Reading a nanobody's fit on plastocyanin, one change at a time

Plastocyanin is a small copper protein that carries electrons in photosynthesis. The site studied here poses a mixed chemical problem: greasy and aromatic side chains lie beside positive lysines and arginine, a negative aspartate, and strand backbone that can hydrogen-bond. A binder must bury the greasy parts without leaving charges or polar groups poorly matched. The binder is a nanobody, a single antibody domain that reaches its target mainly through three loops, CDR1 to CDR3.

Target, bacterial plastocyanin: MRTMAFGPKRLEIAAGTTVTWTNNDPLVHTVTADDGSWDSGAIEPGKRWSHTFTQPGEYAFHCTPHPFMKAVVVVR
Starting nanobody: QVQLQESGGGLVQPGGSLRLSCAASGDGFDLYDVGWYRQAPGHQRELVAVKSADGRTKYTESVKGRFTISRDNARKMVYLQMNSLKPEDTAVYYCNAKIFEFYGDTISINSYWGQGTQVTVSS

Structure prediction before any mutation:
């Protein structure tokens, strides 16, 4: 199933879900929690990084090299 | 997704000006963070300017005060006004659009690039 998020960029998941980030850009990216609780480090072009969310809550994140790239994982 | 086409590059003397244009096609242009990158021979591609979907702007330090990025969502255009050009600004300039896209439990970092336009500043 494909979900396109226009406006506030939010992904809603159940607790226990593993989210995978895939870097489809030729530049290096990170995904970094705004509150500092997790950080992928460098995700090289064509590579992936995963994180499992066990606690309900809202987890805002951003790409450190691209400061306006941001979204939220909402765990229910 | 979007497709991007740059124009407006060329040869100019130091101190001169150029305006780069980038035409976008496809849906959802207003949701993308857009920007300009440049790459000189033997160097990595570097950020020049970004204009976020919500209108925020950032420039690399070496171009602040000289370059201005703008966007026109109705016409699907991105512009870079380059004033007071210097030889070190010589590069291929690329238009870029970036977005997080969601597919199930996967978040893709998607980026779309134009083919580039050459800017040459020579004495």

Residues are numbered sequentially along each chain. The structures and the verdicts below are all computed; nobody has measured binding here.

In the starting model, the binder's CDR2 covers the target's Phe68, while its long CDR3 runs along target strand residues Thr17 to Asn24. The binder's Lys98 forms a salt bridge with the target's Asp25. This design is the first "current lead", and each variant is compared with the lead of its moment.

Q: The first variant is G28A + F100G. Gly28, in CDR1, has no steady target contact. Phe100, in CDR3, packs on the target's Phe61, Met69, Lys70 and Ala71. How does the variant compare?

A: Predicted binding is far weaker, so the current lead stays. Gly100 keeps none of that packing and gains only a backbone-backbone hydrogen bond with Met4. Losing a large hydrophobic side chain from a greasy patch probably matters, though the two changes were not separated.

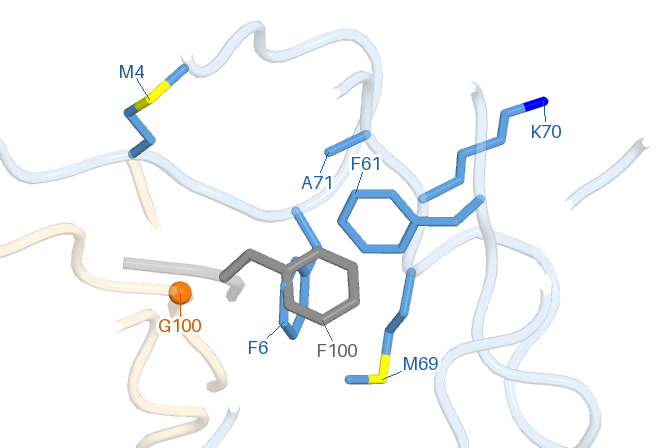
Close-up of F100G, with the old side chain gray, the new residue orange, and the target's Met4, Phe6, Phe61, Met69, Lys70 and Ala71 blue. Dashes in these pictures mark polar contacts in a single prediction; the discussion ignores those that don't recur across predictions.

Q: Next comes Y103D + S111A, both in CDR3. Tyr103 packs on the target's Arg2; Ser111 packs on Asp25 and hydrogen-bonds to it. What happens to the score?

A: The variant scores above the lead in silico and becomes the current lead, carrying Asp103 and Ala111 forward. Asp103 has no steady target contact, and Ala111 still packs on Asp25 without the hydrogen bond. The contacts do not explain the gain, nor show which change brings it.

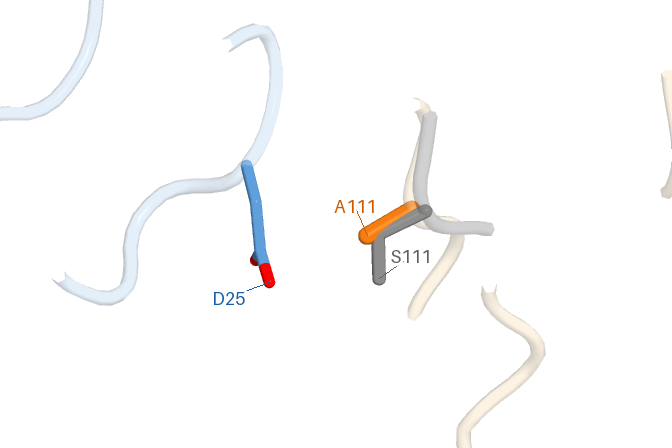
Close-up of S111A beside the target's Asp25.

Q: S52T + D105N changes CDR2 and CDR3. Ser52 packs on the target's Phe68; Asp105 packs on Thr17 and shares a backbone-backbone hydrogen bond with Thr20. Does the pair shift the prediction?

A: It is level with the lead, which stays. Thr52 and Asn105 keep their predecessors' contacts, which may be why so little changes.

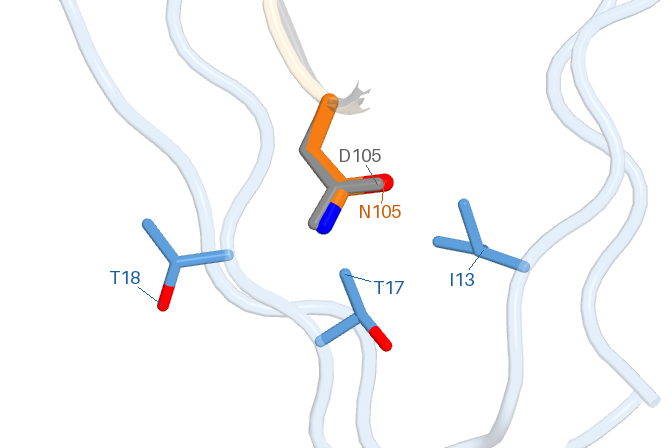
Close-up of D105N near the target's Ile13, Thr17 and Thr18.

Q: L31P + A111Y pairs a CDR1 change with one in CDR3. Leu31 packs on the target's Met4, and Ala111 on Asp25. Where does this variant land?

A: It underperforms by a wide margin in silico, and the lead is kept. Tyr111 reaches Asp25, His29, His66 and Met69, and hydrogen-bonds to His66. Yet Pro31 has no steady contact, the binder's Tyr37 no longer packs on Leu27, and Lys98 loses its salt bridge with Asp25. Losing that charge pair may outweigh the added contacts, but the pair of changes leaves the cause open.

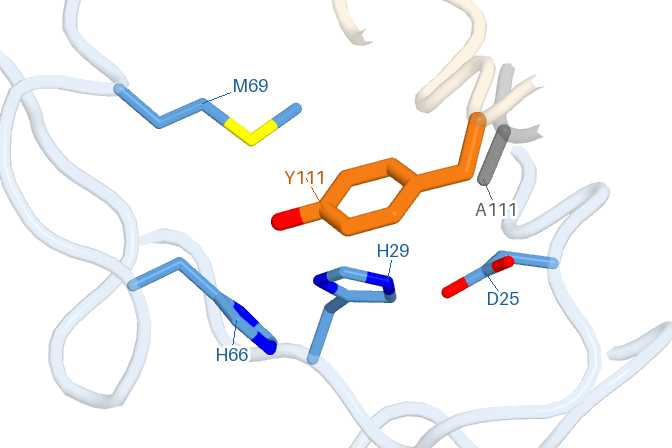
Close-up of A111Y with the target's Asp25, His29, His66 and Met69.

Q: R56S stands alone. Arg56, in CDR2, packs on the target's Phe68 but sits close to Lys70, which is also positive. Is the smaller, neutral serine any different?

A: There is no real difference in predicted binding, and the lead keeps Arg56. Ser56 still packs on Phe68. Relief from the like charges may offset the loss of a longer side chain.

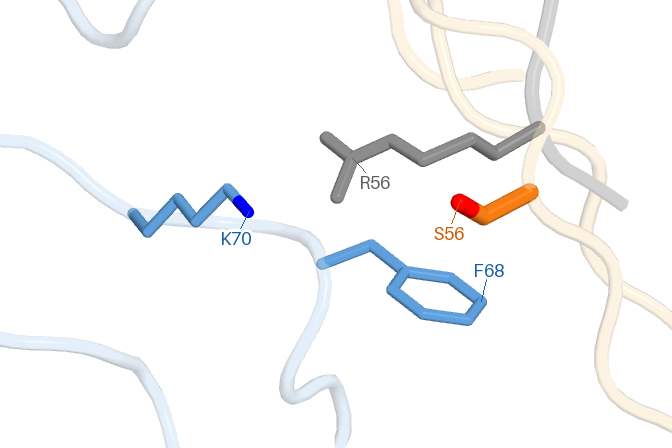
Close-up of R56S near the target's Phe68 and Lys70.

Q: T106S is another single change. Thr106, in CDR3, makes only slight contact with the target's Thr20 and Thr22. What does removing its methyl group do?

A: The score hardly moves, so the lead is unchanged. Ser106 grazes Thr20 alone. With so little contact to begin with, a small trim plausibly has little effect.

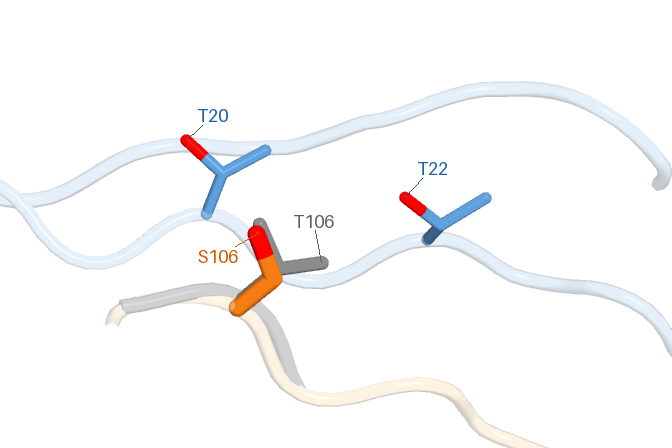
Close-up of T106S near the target's Thr20 and Thr22.

Q: V50F + I107L swaps hydrophobic residues for other hydrophobic ones. Val50, in CDR2, packs on the target's Phe68. Ile107, in CDR3, packs on Leu11, Val19, Trp21 and Phe61, with backbone-backbone hydrogen bonds to Thr20 and Thr22. How does the variant fare?

A: Its predicted binding is far weaker, and the lead stands. Phe50 adds packing on Met69, but Leu107 packs only on Trp21, though its backbone bonds remain. The different shape of leucine may fill the pocket less well; the share owed to Phe50 is unknown.

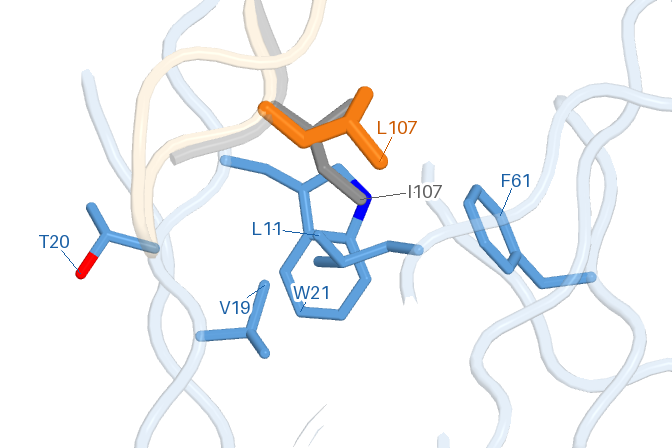
Close-up of I107L with the target's Leu11, Val19, Thr20, Trp21 and Phe61.

Q: V50W + F100S enlarges one residue and shrinks another. Val50 packs on the target's Phe68, and Phe100 on Phe61, Met69 and Lys70. What is the verdict?

A: The variant scores far below the lead, which remains. Trp50 still packs on Phe68, but the binder's Ser52 and Arg56 no longer do. Ser100 loses its predecessor's packing, keeping only a hydrogen bond from its backbone to Lys9. A small polar side chain probably suits this greasy patch poorly, although Trp50 may also contribute.

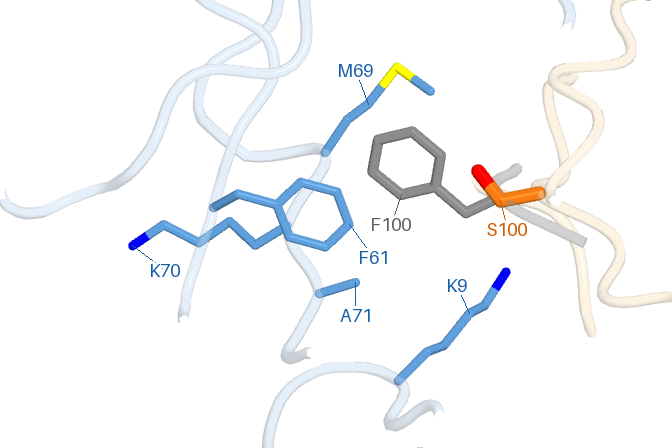
Close-up of F100S with the target's Phe61, Met69, Lys70, Ala71 and Lys9.

Q: R56M + T106P returns to two familiar positions. Arg56 packs on the target's Phe68 near Lys70, while Thr106 lightly touches Thr20 and Thr22. Can the interface absorb both?

A: In silico it underperforms heavily, and the lead is retained. The model gives no reliable placement of this variant on the target, so its new contacts cannot be read. Proline restricts the backbone, a possible cause within a loop that pairs with a strand, but Met56 was not tested alone.

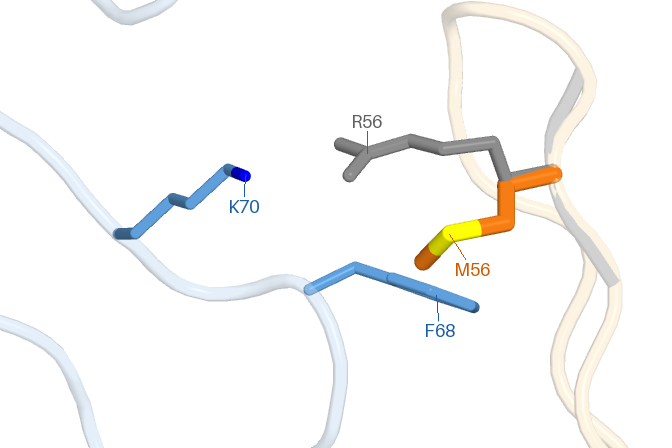
Close-up of R56M, the variant laid onto the earlier design's pose, with the target's Phe68 and Lys70.

Q: K58D + A111S alters CDR2 and CDR3. Lys58 packs on the target's Phe68, and Ala111 on Asp25. Which way does the prediction go?

A: Weaker, so neither change is kept. Asp58 has no steady target contact, whereas Ser111 packs on Asp25 and hydrogen-bonds to it. The shorter, charged aspartate gives up packing on Phe68, a likely part of the loss, but the changes came together.

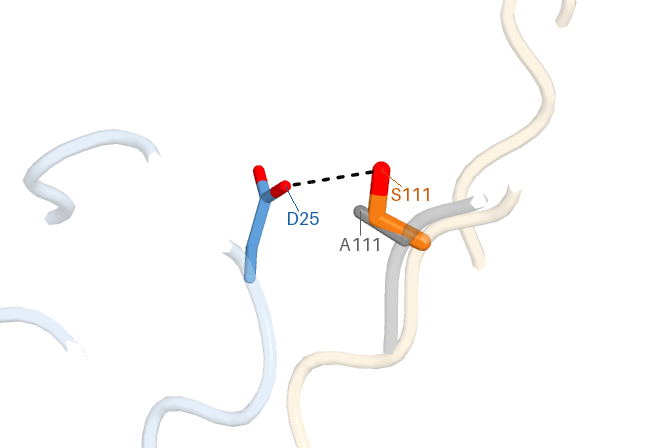
Close-up of A111S beside the target's Asp25.

Q: F100L + S108Y changes two CDR3 residues. Phe100 packs on the target's Phe61, Met69 and Lys70; Ser108 only brushes Thr22 and Asn24. Does this exchange help or hurt?

A: The variant outperforms the lead in silico and replaces it, so Leu100 and Tyr108 carry forward. Leu100 packs on Met69 and Lys70, with a backbone hydrogen bond to Lys9, and Tyr108 now packs on Thr22. The larger side chain at 108 may help by covering more surface, though the gain belongs to the pair.

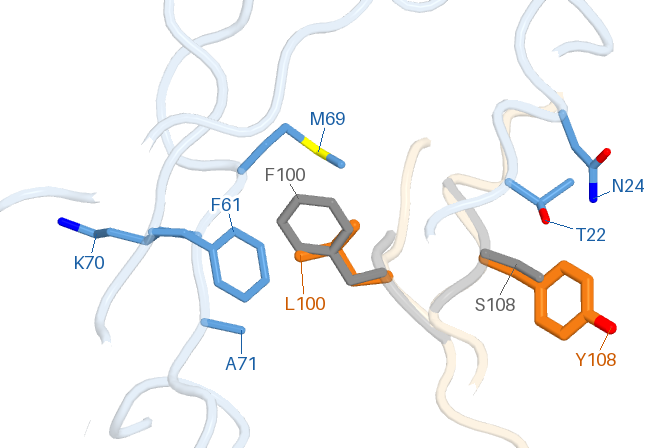
Close-up of F100L and S108Y with the target's Thr22, Asn24, Phe61, Met69, Lys70 and Ala71.

Q: S52N + F102G follows. Ser52 packs on the target's Phe68; Phe102, in CDR3, packs on Lys9, Arg10 and Leu11. How does the new lead compare with this variant?

A: The lead holds, because the variant scores below it. Asn52 still packs on Phe68, but Gly102 makes only faint contact with Thr3, Met4 and Phe6. Removing an aromatic side chain likely exposes surface that was covered, though Asn52 cannot be ruled out as a contributor.

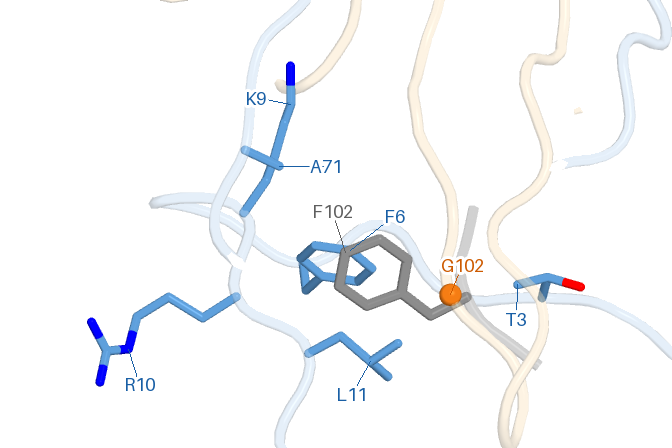
Close-up of F102G with the target's Thr3, Phe6, Lys9, Arg10, Leu11 and Ala71.

Q: Y108S + A111S puts serine at two CDR3 positions. Tyr108 packs on the target's Thr22, and Ala111 on Asp25. Is predicted binding stronger or weaker?

A: It is weaker, and the lead keeps Tyr108 and Ala111. Ser108 barely reaches Thr22 and Asn24, while Ser111 hydrogen-bonds to Asp25 as well as packing on it. The lost tyrosine packing may outweigh that extra bond, but neither change is isolated.

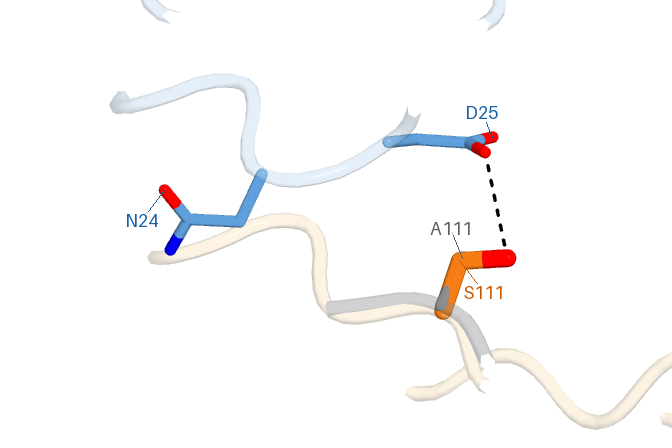
Close-up of A111S with the target's Asn24 and Asp25.

Q: Y108T + A111S tries threonine in place of the same tyrosine, which packs on the target's Thr22, again with serine replacing the alanine on Asp25. Does threonine change the picture?

A: This variant also underperforms the lead, which stays. Thr108 makes only marginal contact with Thr22 and Asn24, and Ser111 again hydrogen-bonds to Asp25. Like serine, threonine is probably too small to replace tyrosine's packing, with the same doubt about the second change.

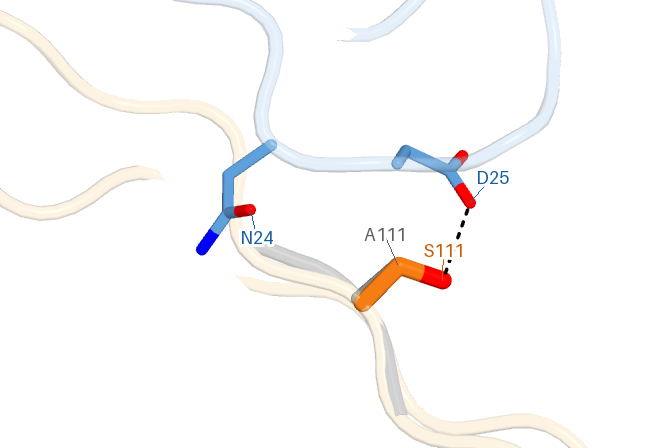
Close-up of A111S, from the variant with Y108T, with the target's Asn24 and Asp25.

Q: D33N is a single change in CDR1. Asp33 lies near the target's Pro67, Phe68 and Met69 but touches them only lightly. What does swapping its negative acid for a neutral amide do?

A: Predicted binding is stronger, and Asn33 joins the current lead. Its side chain hydrogen-bonds to the backbone of Phe68 and packs on that residue. A neutral polar group probably suits this spot better than a charged one, and here no second change clouds the credit.

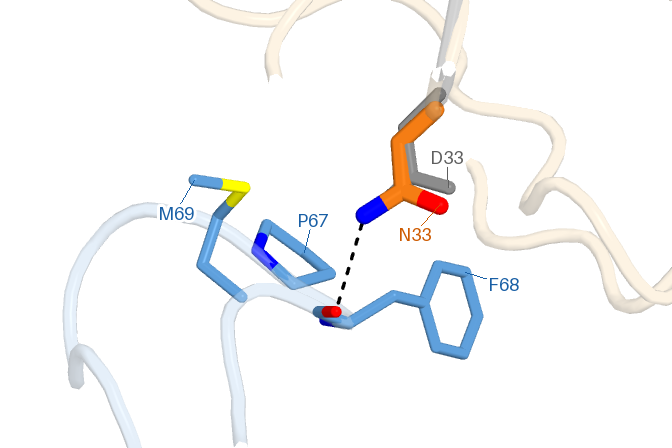
Close-up of D33N with the target's Pro67, Phe68 and Met69.

Q: T106V revisits the CDR3 threonine that lightly touches the target's Thr20 and Thr22. Does a greasier side chain of similar size matter?

A: The two designs are effectively tied, so Thr106 stays. Val106 makes the same slight contacts, consistent with a position where side-chain polarity counts for little.

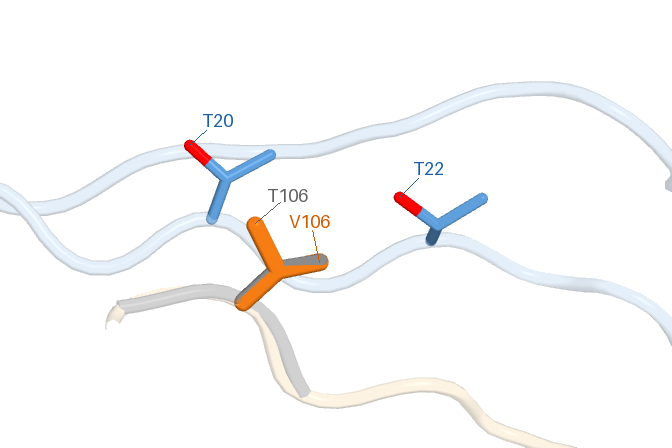
Close-up of T106V near the target's Thr20 and Thr22.

The overall best is therefore the lead carrying Y103D + S111A + F100L + S108Y + D33N. It scores far above the starting design in silico.

Final nanobody: QVQLQESGGGLVQPGGSLRLSCAASGDGFDLYNVGWYRQAPGHQRELVAVKSADGRTKYTESVKGRFTISRDNARKMVYLQMNSLKPEDTAVYYCNAKILEFDGDTIYINAYWGQGTQVTVSS

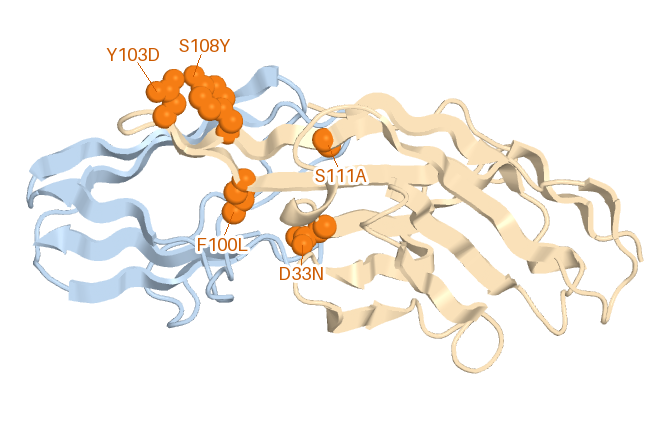
The whole final complex, with the target pale blue, the binder pale orange, and the side chains that differ from the start shown as orange spheres.

What do the predictions favor against this target? Around the target's Phe68, they favor a close CDR2 surface and a neutral, hydrogen-bonding Asn33, the clearest single lesson. Val50 is the safer choice there, since both larger aromatics appeared in much weaker variants, always with another change. Lys58 seems better than aspartate, with the same caution.

In CDR3, position 100 calls for a hydrophobic side chain: leucine is in the best design, while glycine and serine each came with a large loss. Phe102 covers Lys9, Arg10 and Leu11, and glycine there looks unwise. Ile107 appears to fit its greasy pocket better than leucine. Tyr108 is favored over serine or threonine, and Ala111 over serine despite serine's extra hydrogen bond. All these comparisons involve paired changes, so they are leanings rather than proofs.

Some positions are forgiving. Arg56 tolerates serine, and Thr106 tolerates serine or valine; proline at 106 is best avoided, although it was tried only beside R56M. The final model also keeps the salt bridge from Lys98 to the target's Asp25 and the backbone bonds of Asp105, Ile107 and Ile109 along the target strand. Preserving them is sensible, but Lys98 and Ile109 were never changed directly. Above all, more contacts do not guarantee a better prediction: Tyr111 gained several in a variant that fell far behind.